Student: The target is a helix-turn-helix domain-containing protein from Rhizobium.

Target sequence: MVSGKRIALAPIEMRILRFLFEKQGQIGTREQLIEGVWPDPHAVESRTVDVHIGRLRRAFAGLRNLRIRTAYGAGYALDTTIVLPMS

Starting nanobody, numbered sequentially along the chain: QVQLQESGGGLVQPGSSLRLSCAASGFPDSPYIDHWVRQAPGKGPEWVSSINSKGNVINYATSVKGRFSISRDNPSKTLYLQMNSLRPEDSAVYYCARFDLIDVPGGPYIEFYRGQGTQVTVSS

Tutor: All structures and binding effects here are computed predictions, not measurements.

Student: Up, down or flat: how does the N59D, Y109W mutant affect predicted binding?

Tutor: Flat. Framework N59 has no steady contact, and aspartate only grazes target Q24. In CDR3, either ring at 109 rests on target R6, so the larger one seems to add little. The start remains the template, the best design so far and the base for each mutant.

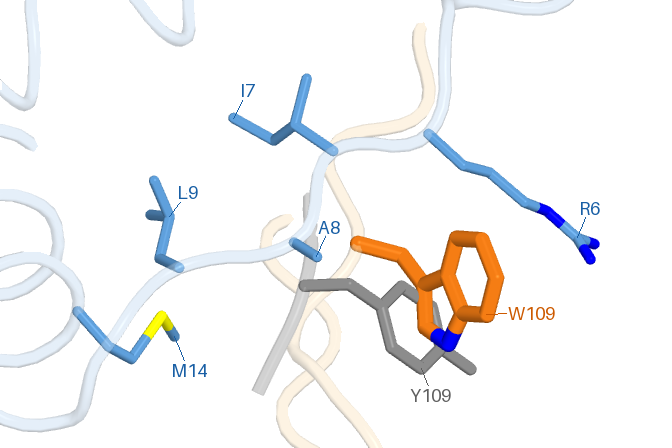
Y109W is shown near target R6, I7 and A8, with the old side chain gray, the new one orange and target residues blue. The close-ups each come from a single predicted structure, whose polar contacts are dashed; some don't hold up in repeat predictions, and the text doesn't count them.

Student: Should I expect L101D with P108E to leave binding intact, or change it?

Tutor: Expect a change for the worse. In CDR3, L101 lies against target helix residues M14, L17, R18 and F21, and P108 against target L9 and M14. The mutant cannot be placed reliably. Burying charges on this largely greasy surface is probably costly, though neither substitution can be blamed alone.

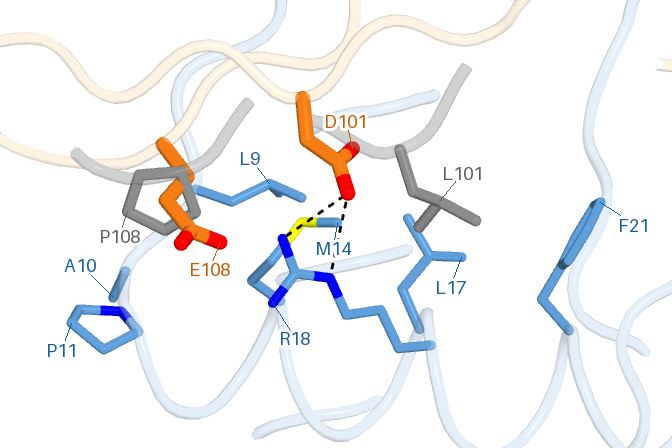
L101D and P108E are shown with target L9, M14, L17, R18 and F21.

Student: Does P108I leave the predicted affinity intact?

Tutor: No, it increases. Isoleucine keeps target L9 and M14, reaches I7 and L17, and forms a backbone hydrogen bond with I7. Nearby, the backbones of binder G106 and L101 bond to target L9 and R18 respectively, and binder V104 meets target R6, although L101 leaves M14. Unlike proline, isoleucine has a backbone NH, which plausibly helps the loop pair with the target strand. This becomes the template.

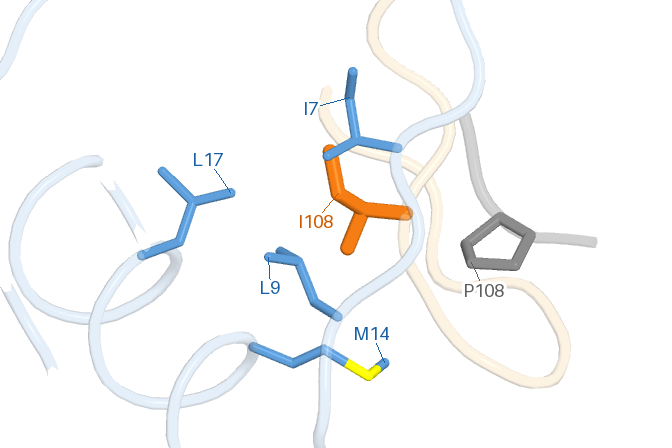
P108I is shown with target I7, L9, M14 and L17, the old binder laid onto the new pose.

Student: Is the nanobody predicted to bind worse after Y32A than the template does?

Tutor: No, about the same. This CDR1 tyrosine only brushes target F21, and alanine brushes F21 and Q24, so the ring appears dispensable. The template keeps Y32.

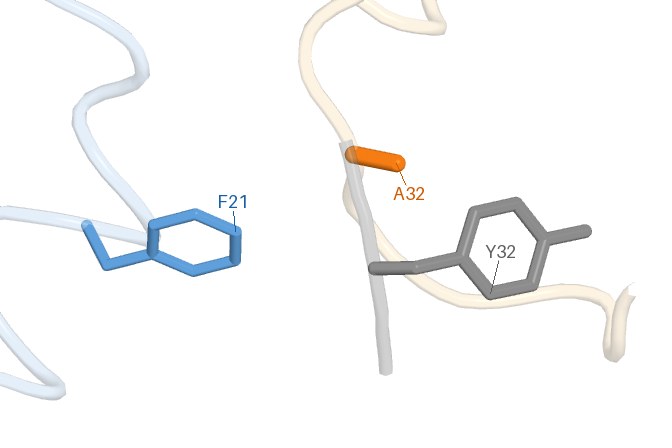
Y32A is shown with target F21.

Student: Does S50D with Y113K send modelled binding up, down or neither?

Tutor: Up, and both join the template. CDR2 position 50 still hydrogen-bonds to target Q24, and CDR3 position 113 still touches target V2. Binder F99 gains target N65, while binder N52, Y95 and I108 lose packing against target Q24, M86 and I7 respectively. These contacts don't readily explain the gain, and neither substitution can take sole credit.

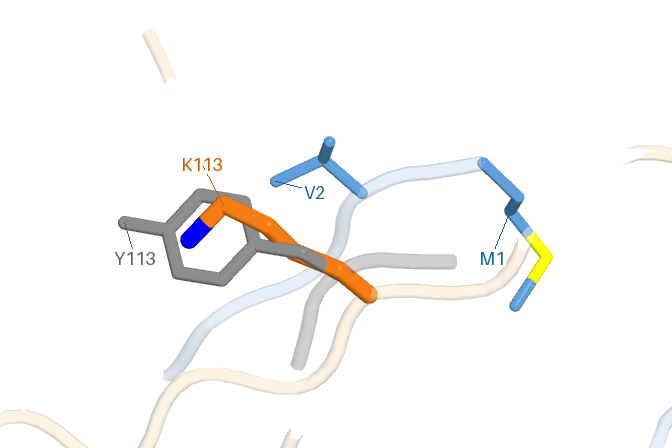
Y113K is shown with target M1 and V2.

Student: Should I expect I108R to preserve binding, or change it?

Tutor: Change it, for the worse, in the prediction. Isoleucine sits against target L9, M14 and L17. Arginine lies on P11 and M14 and bonds to the backbone of L9 instead of I7. The pose shifts: binder I110 gains target I7 and L17, but binder G106 and L101 lose their hydrogen bonds. A long, charged side chain seems ill suited to this hydrophobic patch, and I108 stays.

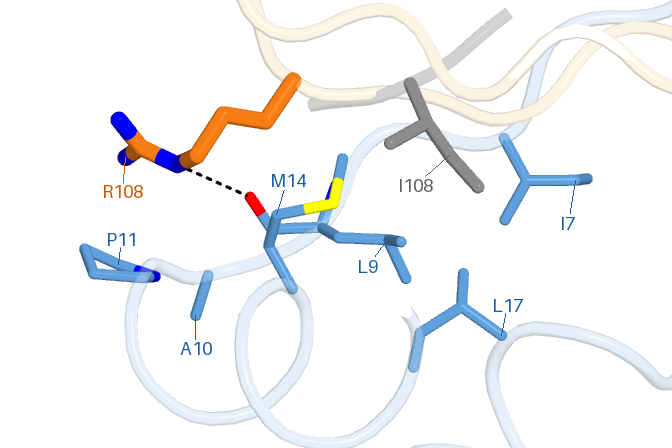
I108R is shown with target I7, L9, P11, M14 and L17.

Student: Is the computed affinity intact after L101W?

Tutor: No, it drops. Leucine touches target L17 and F21, with its backbone bonded to R18. Tryptophan touches all three but lacks that bond, and binder H35 and V37 slip off target I82. The bulky ring may disturb how the nanobody sits.

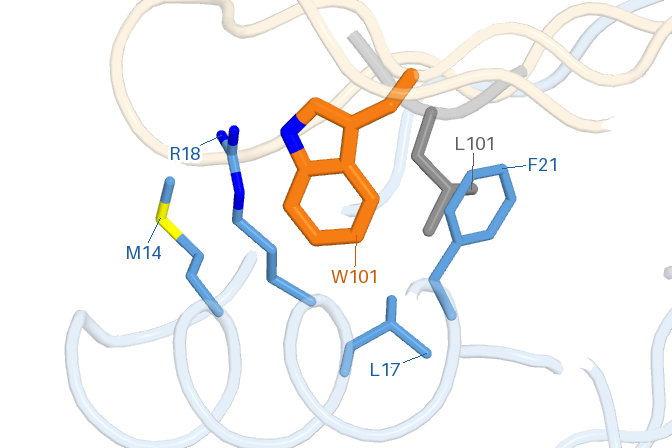
L101W is shown with target M14, L17, R18 and F21.

Student: Is Y109E a worse binder than the template in the predictions?

Tutor: No, it binds about the same. Tyrosine lies along target G4, K5 and R6, whereas glutamate hardly reaches them. That packing seems to matter little, and a negative charge near two basic residues brings no evident reward. Y109 stays.

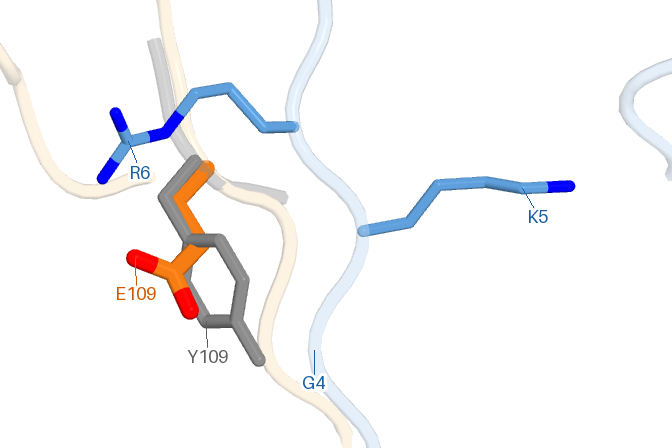
Y109E is shown with target G4, K5 and R6.

Student: Up, down or flat: what is predicted for L101F?

Tutor: Down. Phenylalanine keeps leucine's contacts with target L17, F21 and R18, and adds L66 and L78, so the contacts alone don't explain the loss. With tryptophan also worse, the site probably prefers a smaller aliphatic side chain. The template keeps leucine.

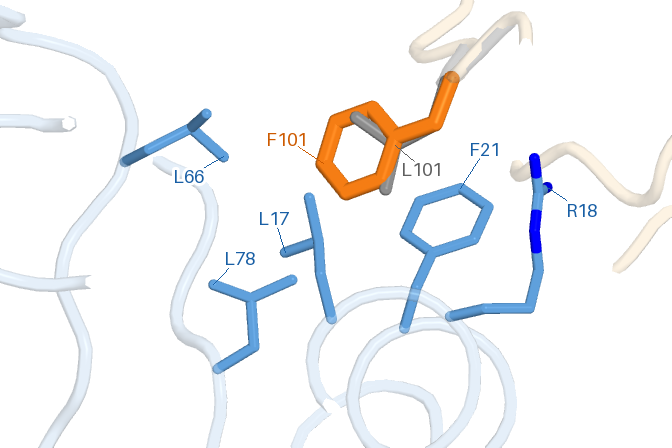
L101F is shown with target L17, R18, F21, L66 and L78.

Student: Should I expect I110L to alter binding, or leave it intact?

Tutor: Expect it to stay intact. Both CDR3 residues pair with the backbone of target K5 and touch L66, though leucine gives up I7. The retained bond and similar hydrophobic bulk may suffice. I110 stays.

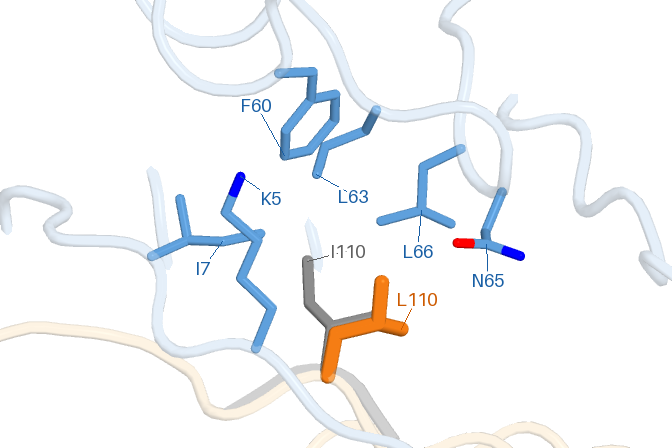
I110L is shown with target K5, I7 and L66.

Student: Does I33V with G106L leave the modelled affinity intact?

Tutor: Yes, it does. In CDR1, valine covers target F21 and Q24 as isoleucine does. Leucine at 106 keeps glycine's bond to target L9, which involves only backbone atoms. Neither is carried forward.

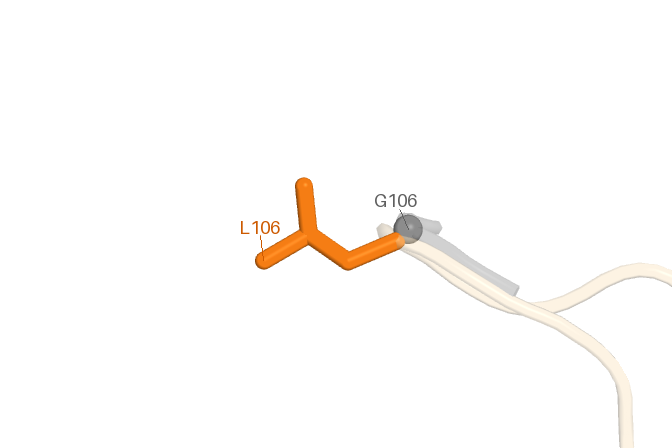
G106L is shown with no target residue close enough to be drawn.

Student: Is G107Y expected to bind worse than the template?

Tutor: Yes, worse. This CDR3 glycine skims target I7, A8, L9 and M14. Tyrosine settles against target R6, while binder V104 loses its own contact there. The ring may displace its neighbour, or the loop may need glycine's flexibility. G107 stays.

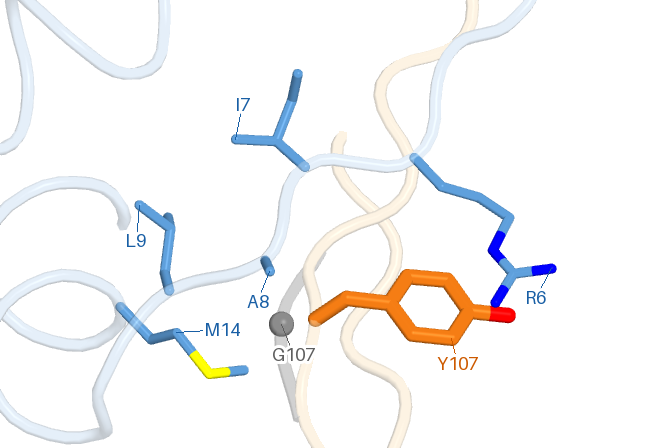
G107Y is shown with target R6, I7, A8, L9 and M14.

Student: With G106V, is predicted binding up, down or flat?

Tutor: Flat. Valine loses the backbone bond to target L9 and only grazes I7 and A8, while binder I33 picks up target T80. That bond appears either dispensable or compensated for. The template is unchanged.

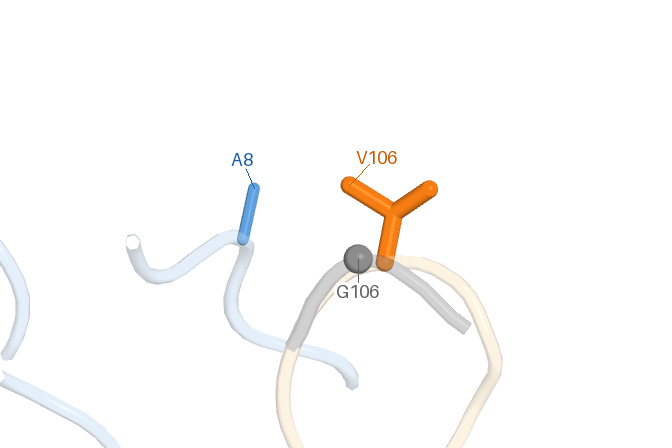
G106V is shown with target A8.

Student: Should I expect F99I to leave binding as it is, or change it?

Tutor: Expect a change for the better. At the base of CDR3, phenylalanine contacts target N65, L66 and T80. Isoleucine keeps T80 and trades the others for F21 and I82. Its compact, branched shape probably fits better between those hydrophobic residues. This becomes the template.

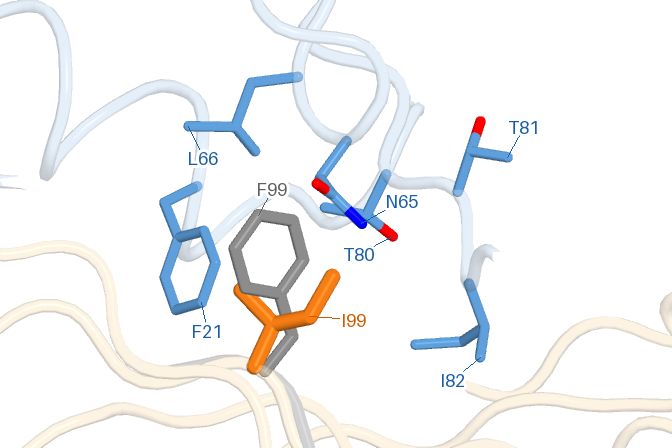
F99I is shown with target F21, N65, L66, T80 and I82.

Student: Does V57I leave the predicted affinity intact?

Tutor: Yes, it is intact. Either CDR2 residue leans on target Q24 and bonds to it through the backbone. Binder R114 gains target P85 without evident benefit, so V57 stays.

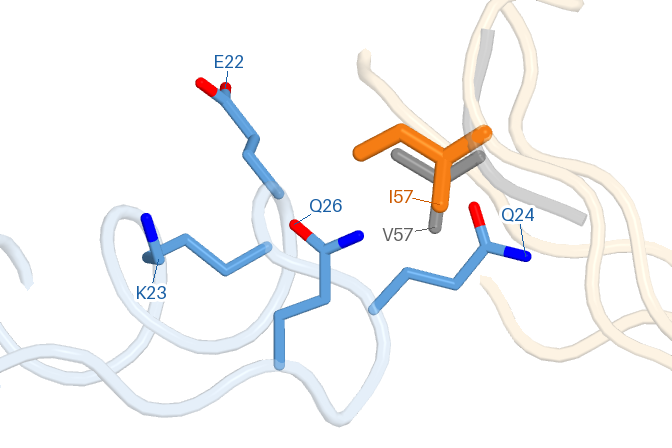
V57I is shown with target E22, K23, Q24 and Q26.

Student: Does V57H make a worse binder than the template?

Tutor: No, it is predicted to bind about the same. Histidine keeps both interactions with target Q24, suggesting that backbone placement matters more here than the side chain. The template keeps valine.

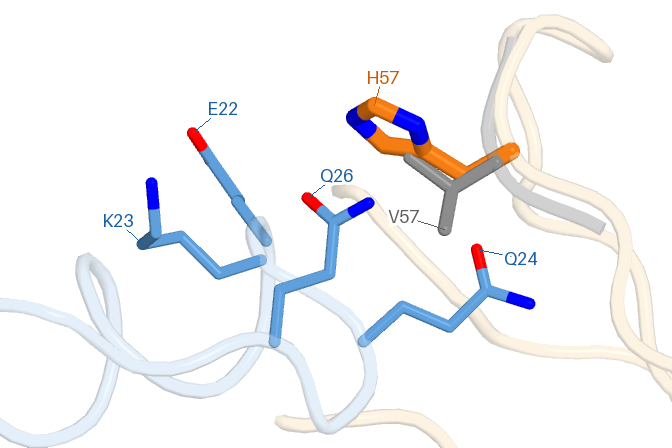
V57H is shown with target E22, K23, Q24 and Q26.

Student: Up, down or flat: how does K113D affect computed binding?

Tutor: Flat. Aspartate touches target V2 as lysine does, and adds a hydrogen bond to the backbone of target M1. A positive charge therefore seems unnecessary here, though K113 stays.

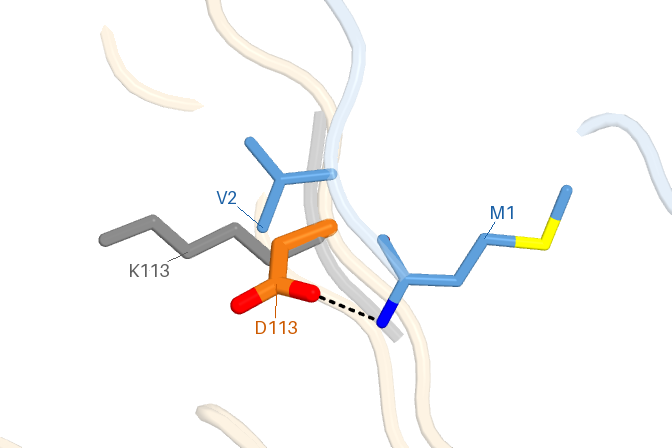
K113D is shown with target M1 and V2.

Student: Which design is best overall?

Tutor: The one carrying S50D, F99I, P108I and Y113K. It is predicted to bind far better than the start, with a confidently modelled interface.

Its sequence: QVQLQESGGGLVQPGSSLRLSCAASGFPDSPYIDHWVRQAPGKGPEWVSDINSKGNVINYATSVKGRFSISRDNPSKTLYLQMNSLRPEDSAVYYCARIDLIDVPGGIYIEFKRGQGTQVTVSS

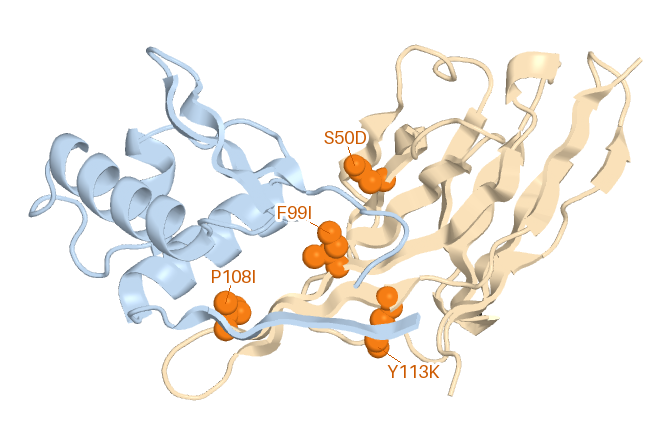
The whole final complex is shown with the target pale blue, the binder pale orange and the side chains that differ from the start as orange spheres.

Student: What does this target want from a binder?

Tutor: The predictions favor a CDR3 that runs along the target's N-terminal strand, with binder I108, I110, F112 and framework R114 pairing backbone to backbone with target I7, K5, S3 and M1 respectively. They also favor medium-sized aliphatic side chains: binder I99 against target F21 and I82, binder L101 against target L17 and F21, and binder I108 against target L9 and L17. Alongside these, CDR2 supplies hydrogen bonds to target Q24.

Binder positions 32, 33, 57, 59, 106, 109 and 110 tolerate the substitutions tried, and 113 accepts either charge. The predictions argue against aromatic rings at 99 and 101, tyrosine at 107, proline or arginine at 108, and acidic residues at 101 and 108 together.